Client: The target is the Coat F domain-containing protein from Paenibacillaceae.

Target sequence: MNHPKKGMNAMQSTQMQPLSSKELDYISDSISNEEMLIKQYAATAGVTQNQAVRQICEQHIQNHNHHMEILIQLLQQHQQYAPSQPQ

Starting minibinder sequence: MRRELAEAHAERYDLVQRKLAELNGDPEAVERLKVEAIRIGERAARRAARELKRRLRRFGGISPALIEIFASALGSAAQLAAAVVITEIDS

Backbone model:
Amino acid sequence: MNHPKKGMNAMQSTQMQPLSSKELDYISDSISNEEMLIKQYAATAGVTQNQAVRQICEQHIQNHNHHMEILIQLLQQHQQYAPSQPQ
Amino acid sequence: MRRELAEAHAERYDLVQRKLAELNGDPEAVERLKVEAIRIGERAARRAARELKRRLRRFGGISPALIEIFASALGSAAQLAAAVVITEIDS
Repeated sequence: MNHPKKGMNAMQSTQMQPLSSKELDYISDSISNEEMLIKQYAATAGVTQNQAVRQICEQHIQNHNHHMEILIQLLQQHQQYAPSQPQ
Repeated sequence: MRRELAEAHAERYDLVQRKLAELNGDPEAVERLKVEAIRIGERAARRAARELKRRLRRFGGISPALIEIFASALGSAAQLAAAVVITEIDS
């Protein structure tokens, strides 16, 4: 109970907000969801005989790929991964 | 939570299958119901996504982009159920 490190109660360093552990879990879950949905829509598109269903599947796959790109960018912006790694 | 959304998704899937079975024997009515099932799925998906977005915004601490993506995945899962049902019926 004795960590009286004063002053640094987050507001001084919030110009760039690091992702909380909860936000990292949400991003990881979202990436997993997007991959699962891409796979399931692709499987459905490959077997369906209904053109309207196939078009819907293709639209969702495109949306999910776009979401995947955003999620990966959010993860790369996470300070715990990027700043400590040498190139 | 995602589990509650999966349960609602499963209930919608069962309802669509039962309605399609009731129309077995009228090919035009079955085809029309397939299109309507897709539209019902879209409406349910938008409603669920809107409700989830309200919840996530109220709790705070989650970026708007992540809220949109997470809610969209819920809506997409709901619409996938309709697509799978229609594909199974056609097979």

Consultant: None of these binders has been made or assayed, so every structure and outcome here is a prediction.

Client: The first candidate puts arginine in place of Ile38, which sits in the binder's second helix and rests against target Ile56. What happens?

Consultant: It is predicted to bind far worse, so the starting design stays as the current lead. No reliable bound arrangement emerges, leaving the new contacts unknown. A long, charged side chain is probably a poor partner for the target's nonpolar isoleucine.

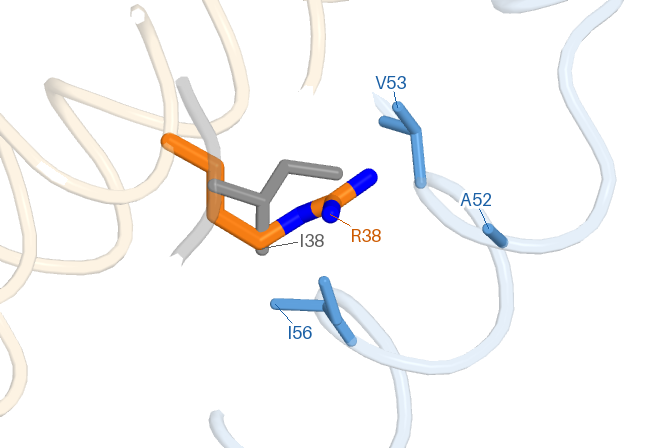
Arginine (orange) in place of binder Ile38 (gray), overlaid on the lead's pose, with target Ala52, Val53 and Ile56 in blue. These views use one predicted model apiece and draw its polar contacts as dashes; the discussion ignores those that don't recur across predictions.

Client: Ser76, in the binder's fourth helix, hydrogen-bonds to target Tyr41, His60 and His64. How does phenylalanine in place of Ser76 fare?

Consultant: The modelled interaction gets much weaker, and the binder cannot be placed with confidence. Phenylalanine has no hydroxyl to make serine's side-chain bonds, and its ring likely crowds those three target residues.

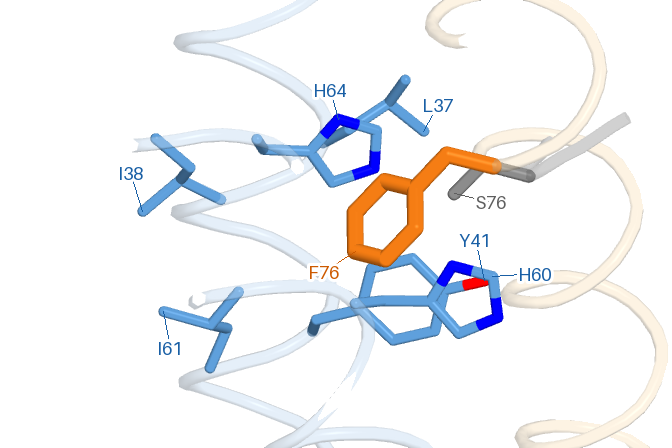
Phenylalanine in place of binder Ser76, overlaid on the lead's pose beside target Tyr41, His60 and His64.

Client: What about asparagine in place of Leu66, a fourth-helix residue lying against target Tyr26 and Ile27?

Consultant: The predicted effect is strongly negative, with no dependable structure for the complex. Asparagine is close to leucine in size, but its amide needs hydrogen-bond partners, which this largely nonpolar patch may fail to supply.

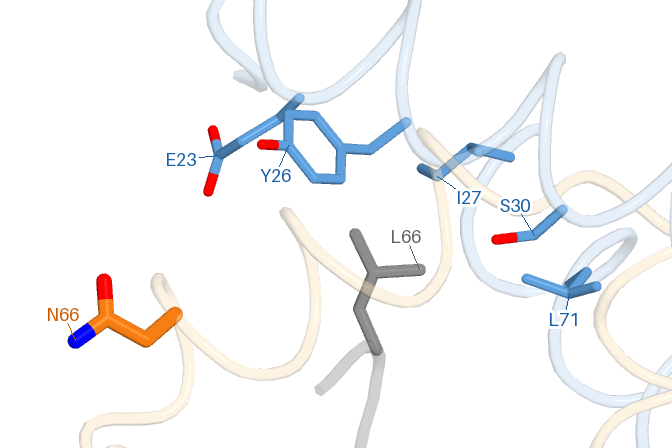
Asparagine in place of binder Leu66, superimposed on the lead's pose near target Tyr26 and Ile27.

Client: On the same helix, Ala73 just grazes target Asn33, Glu34 and Leu37. What does phenylalanine in place of Ala73 do?

Consultant: This candidate is predicted to bind much worse, and its position on the target is uncertain. Light contact need not mean spare room: alanine may fit because the helices pass too close for a large ring.

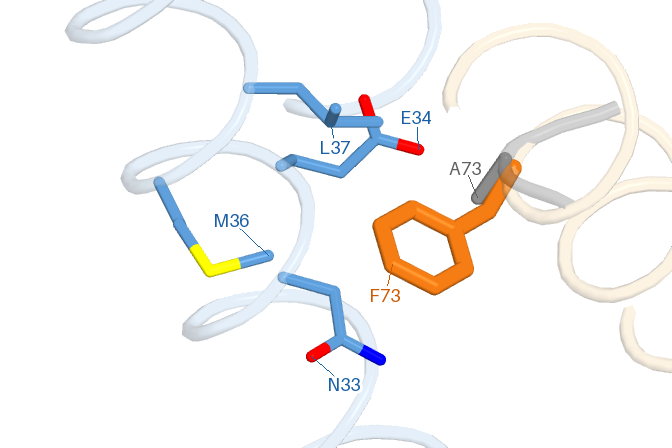
Phenylalanine in place of binder Ala73, with target Asn33, Glu34 and Leu37.

Client: And tryptophan in place of Ala83, further along that helix, in light contact with target Thr44 and Val53?

Consultant: The modelled interaction becomes far weaker, without a credible binding arrangement. Tryptophan offers plenty of nonpolar surface, but here its bulk probably holds the fourth helix away from the target.

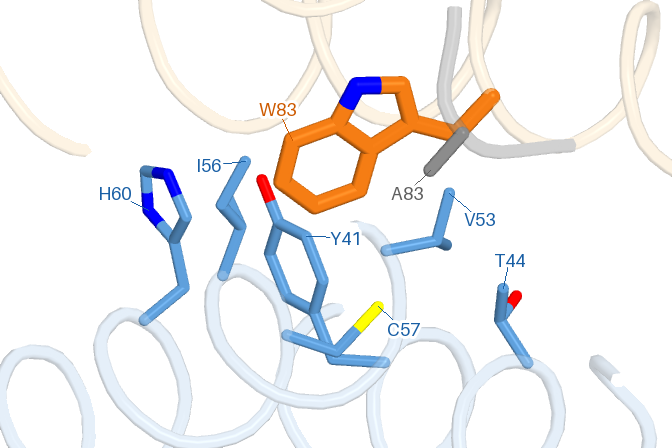
Tryptophan in place of binder Ala83, among target Tyr41, Thr44, Val53 and Cys57.

Client: Back at the serine that bonds to target Tyr41, His60 and His64, what comes of glycine in place of Ser76?

Consultant: A large negative effect is predicted, and no trustworthy pose results. Crowding cannot be the cause with glycine. Both replacements here remove the hydroxyl, which suggests that its hydrogen bonds matter, although glycine's flexibility may also destabilize the helix.

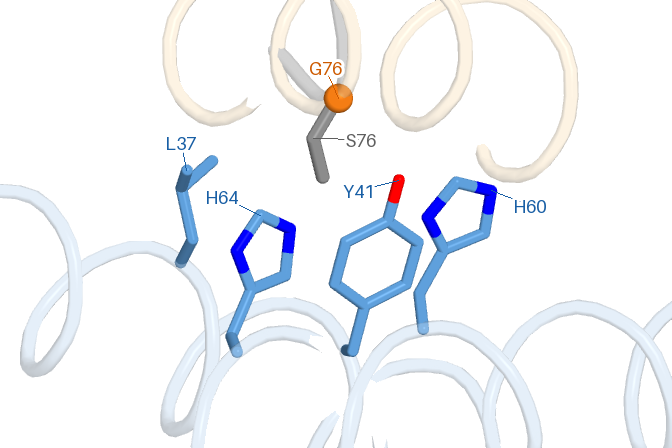
Glycine in place of binder Ser76, with target Tyr41, His60 and His64.

Client: Asp90, at the end of the binder's fourth helix, brushes target Gln49 and Asn50. What about histidine in place of Asp90?

Consultant: Predicted binding is far worse, and the model settles on no convincing complex. Such light contacts do not explain so large a loss. Aspartate's charge or its ability to accept hydrogen bonds may play a part.

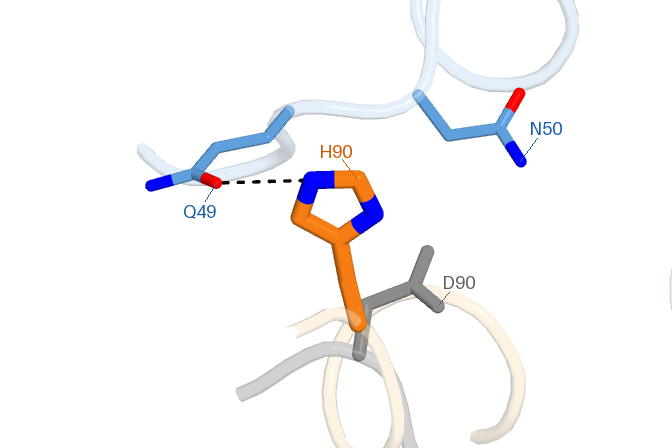
Histidine in place of binder Asp90, beside target Gln49 and Asn50.

Client: Leu80, also in the fourth helix, nestles against target Gln40 and Tyr41, with a backbone hydrogen bond to the latter. How does glutamine in place of Leu80 compare?

Consultant: It makes the modelled interaction much weaker, and its contacts cannot be read reliably. Glutamine has the same backbone groups, so the likelier problem is the loss of leucine's nonpolar surface against the tyrosine ring.

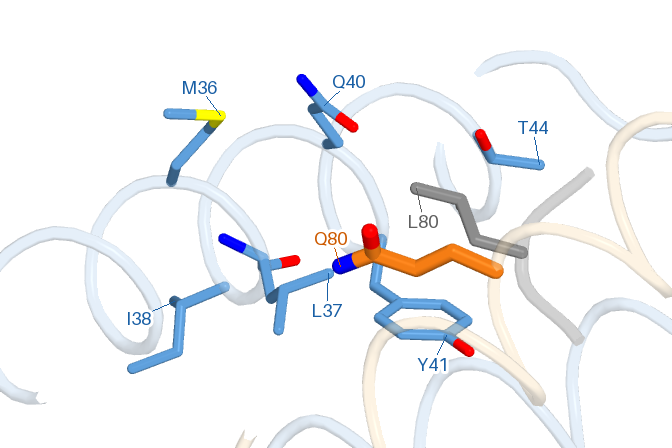
Glutamine in place of binder Leu80, overlaid on the lead's pose near target Leu37, Gln40 and Tyr41.

Client: Its neighbor Gln79 leans on target Ile56 and His60. What happens with asparagine in place of Gln79?

Consultant: The predicted effect is negative, so the starting design is still the current lead. Asn79 only skims target Tyr41 and His60, and binder Ile86 loses its contact with target Asn50. The amide is preserved on a chain one carbon shorter, suggesting that reach matters here.

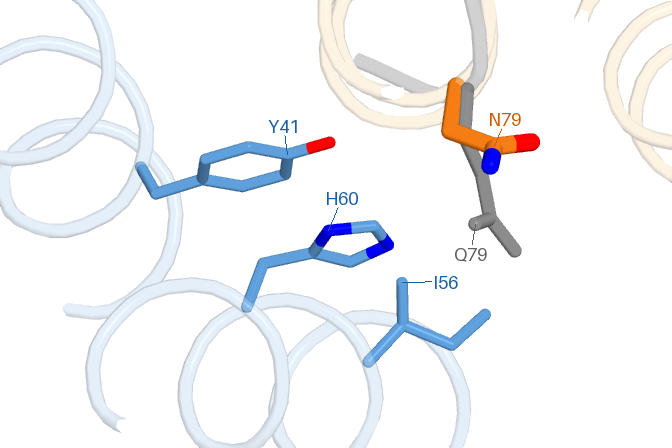
Asparagine in place of binder Gln79, with target Tyr41, Ile56 and His60.

Client: Phe59, in the binder's third helix, has no consistent contact with the target. What does glutamate in place of Phe59 do?

Consultant: This candidate is predicted to bind better and becomes the current lead, carrying Glu59 forward. The glutamate lightly touches target Lys22 and Tyr26. Elsewhere, binder Leu5 gains contact with target Asn33, while binder Gln79 loses target Ile56. Attraction to the positively charged lysine is a plausible reason, since opposite charges can help without tight packing.

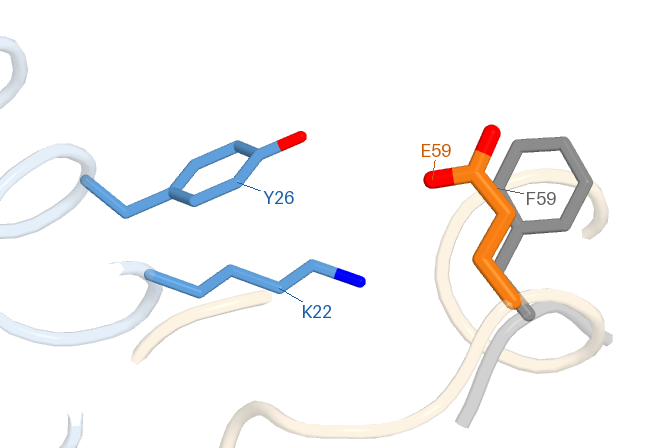
Glutamate in place of binder Phe59, near target Lys22 and Tyr26.

Client: On that background, what about valine in place of Leu66, the leucine against target Tyr26 and Ile27?

Consultant: The modelled interaction gets far weaker, leaving the binder's placement in doubt. Nonpolar character alone seems insufficient. Valine is shorter and branches next to the backbone, so it may both miss the patch and suit the helix less well.

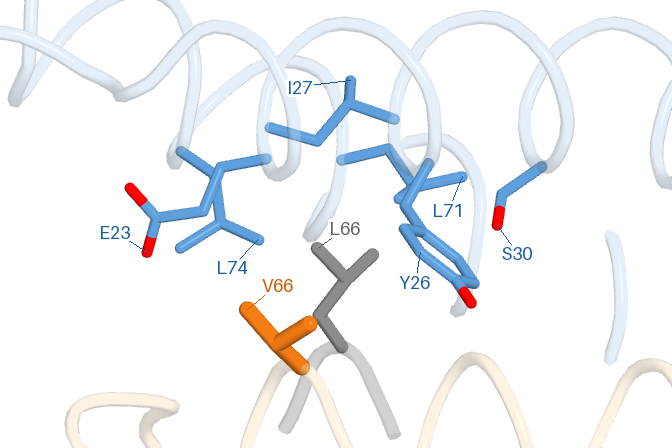
Valine in place of binder Leu66, superimposed on the lead's pose by target Tyr26, Ile27 and Leu71.

Client: Leu5, in the binder's first helix, now rests on target Asn33. How does phenylalanine in place of Leu5 fare?

Consultant: Predicted binding is about the same, and the current lead keeps its leucine. Phe5 also rests on target Asn33, although a hydrogen bond from binder Asp90 to target Asn50 disappears. The site seems to have room for a ring without rewarding it.

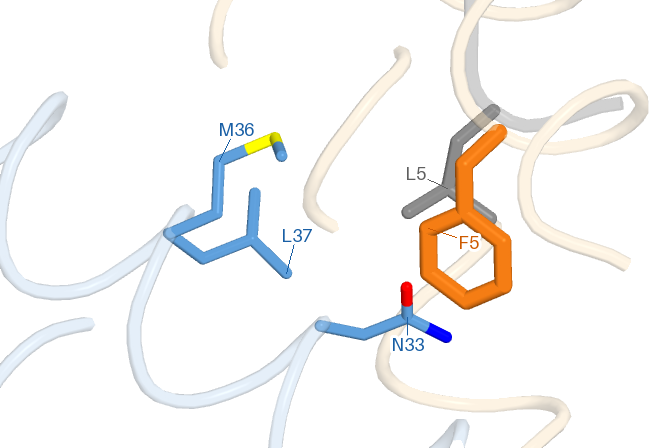
Phenylalanine in place of binder Leu5, with target Asn33, Met36 and Leu37.

Client: What does histidine in place of Leu66 do at the contact with target Tyr26 and Ile27?

Consultant: The predicted effect is sharply negative, and no well-defined complex emerges. Histidine's flat, polar ring differs from leucine in shape and chemistry. Taken with asparagine and valine, it suggests that this site needs both leucine's nonpolar character and its particular reach and shape.

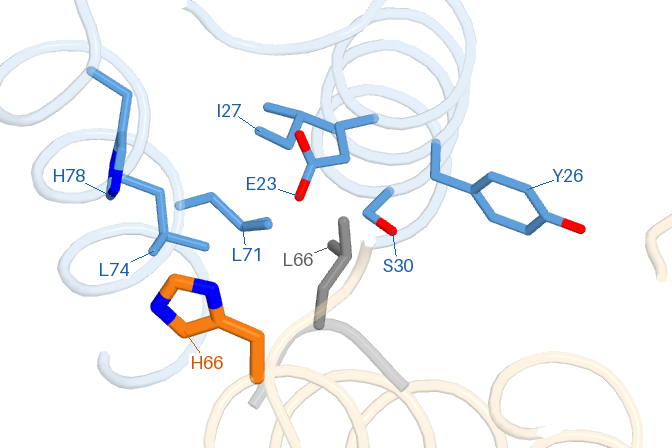
Histidine in place of binder Leu66, overlaid on the lead's pose near target Glu23, Tyr26 and Ile27.

Client: Val84, in the binder's fourth helix, makes only glancing contact with target Thr44. What about isoleucine in place of Val84?

Consultant: The modelled interaction is essentially unchanged, so valine stays. Isoleucine meets target Thr44 just as lightly, and its extra carbon apparently finds little to pack against.

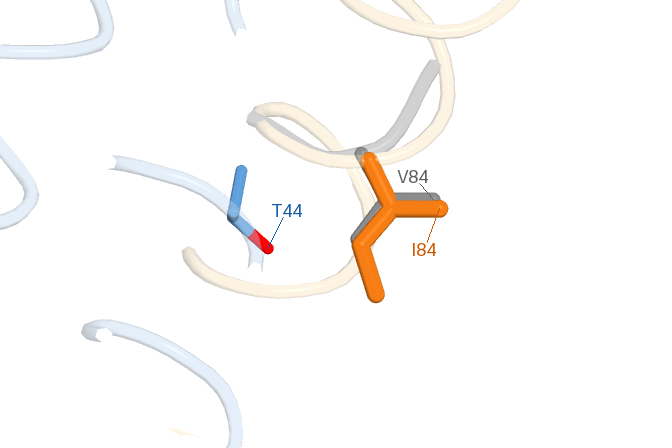
Isoleucine in place of binder Val84, beside target Thr44.

Client: And glutamate in place of Val84, at that same light contact with target Thr44?

Consultant: That candidate is predicted to bind worse and is set aside. Glu84 still grazes target Thr44, and binder Phe70 gains contact with target Ser30, so the contacts do not explain the decline. One possibility is the cost of bringing a charge near the interface without an opposite charge to meet it.

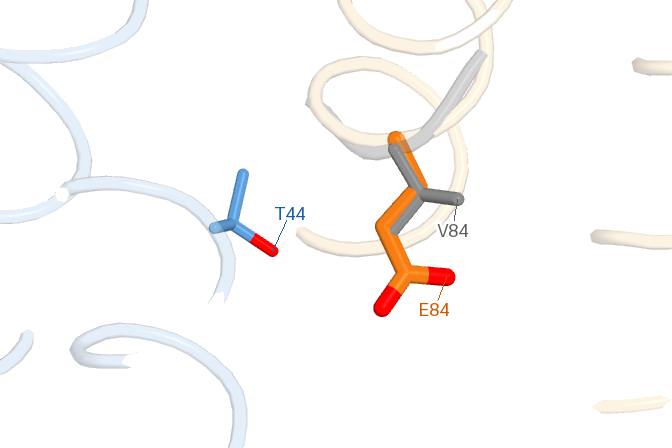
Glutamate in place of binder Val84, beside target Thr44.

Client: Phe70, in the binder's fourth helix, lies against target Tyr26. What happens with arginine in place of Phe70?

Consultant: The modelled interaction gets much stronger, and this becomes the current lead, with both Glu59 and Arg70. The arginine still lies against target Tyr26, hydrogen-bonds to that residue's backbone and to target Ser30, and forms a salt bridge with target Asp29. Its long stem probably preserves the packing while its charged tip reaches partners that phenylalanine cannot bond with.

Elsewhere, binder Arg2 gains a hydrogen bond to target Asn33, and binder Glu59 settles against target Lys22 and hydrogen-bonds to target Tyr26. Binder Asp90 loses its bond to target Asn50.

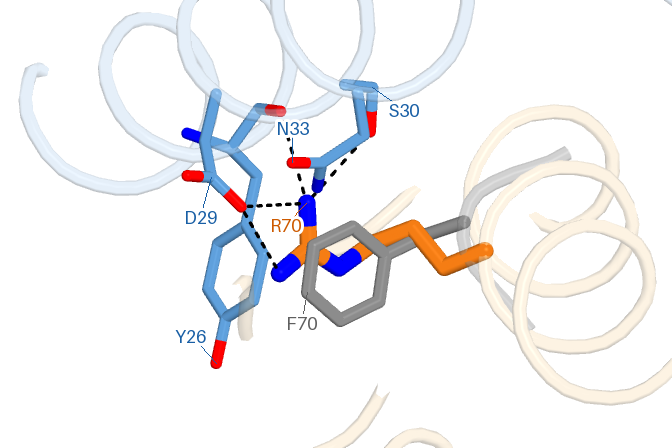
Arginine in place of binder Phe70, with target Tyr26, Asp29 and Ser30.

Client: Arg2, in the binder's first helix, hydrogen-bonds to target Ser32 and Asn33 and touches target Met36. How does methionine in place of Arg2 compare?

Consultant: The predicted effect is negative, so arginine is retained. Methionine touches all three target residues but makes neither hydrogen bond. A long side chain can evidently cover this surface, and the polar tip likely accounts for arginine's advantage.

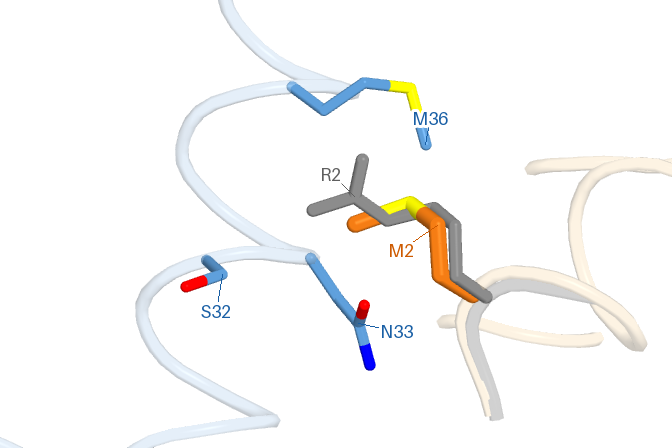
Methionine in place of binder Arg2, with target Ser32, Asn33 and Met36.

Client: Ile69, in the binder's fourth helix, fits against target His67, Ile70 and Leu71. What about tyrosine in place of Ile69?

Consultant: It is predicted to bind far worse than the current lead. Tyrosine touches the same three residues, but the contacts of the binder's first helix change. Its Arg2 loses the hydrogen bonds to target Ser32 and Asn33, its Leu5 trades target Asn33 for Met36, and its Met1 picks up both of those residues. The larger ring may shift how the whole binder sits, at a cost elsewhere in the interface.

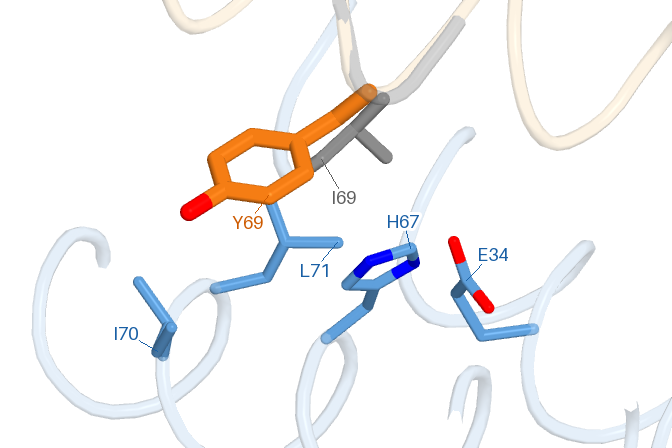
Tyrosine in place of binder Ile69, with target His67, Ile70 and Leu71.

Client: Which design comes out best overall?

Consultant: The one with glutamate in place of Phe59 and arginine in place of Phe70. It is predicted to bind far better than the starting design, and its interface is modelled with confidence.

Final sequence: MRRELAEAHAERYDLVQRKLAELNGDPEAVERLKVEAIRIGERAARRAARELKRRLRREGGISPALIEIRASALGSAAQLAAAVVITEIDS

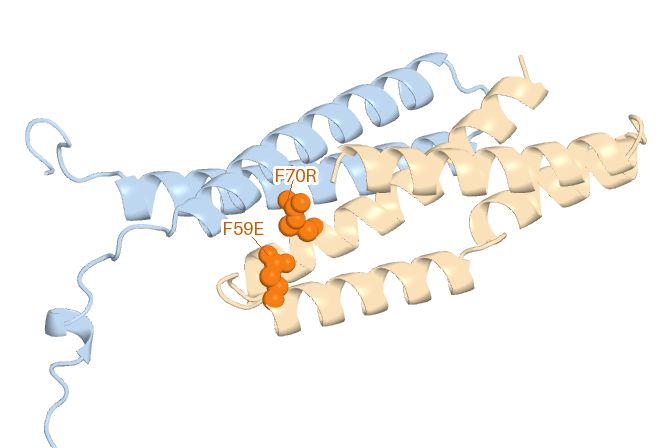
The final complex, with the target pale blue, the binder pale orange, and binder Glu59 and Arg70 as orange spheres.

Client: What does this target want from a binder?

Consultant: The predictions favor a closely fitted fourth helix as the core of the interface. It uses nonpolar side chains of the right shape: Leu66 against target Tyr26 and Ile27, Ile69 against target His67, Ile70 and Leu71, and Leu80 against target Gln40 and Tyr41. Between them, the binder does best with small alanine at 73, serine at 76 to bond with target Tyr41, His60 and His64, and glutamine's reach at 79. Binder Ala83 also appears to need to stay small, and Ile38 adds nonpolar support from the second helix. Binder Ile86 and Thr87 make contacts too, though no candidate varies them.

Around that core, the predictions favor charged residues with specific partners: binder Arg70 with target Tyr26, Asp29 and Ser30, binder Glu59 in a salt bridge with target Lys22, and binder Arg2 with target Ser32 and Asn33. Binder positions 5 and 84 each tolerate a somewhat larger nonpolar residue, while aspartate is preferred to histidine at 90 for unclear reasons.

In the binder, the predictions argue against large rings at 69, 73, 76 and 83, polar or charged replacements at 38, 66, 80 and 84, shorter side chains at 66 and 79, and removing the hydrogen-bonding groups at 2 and 76.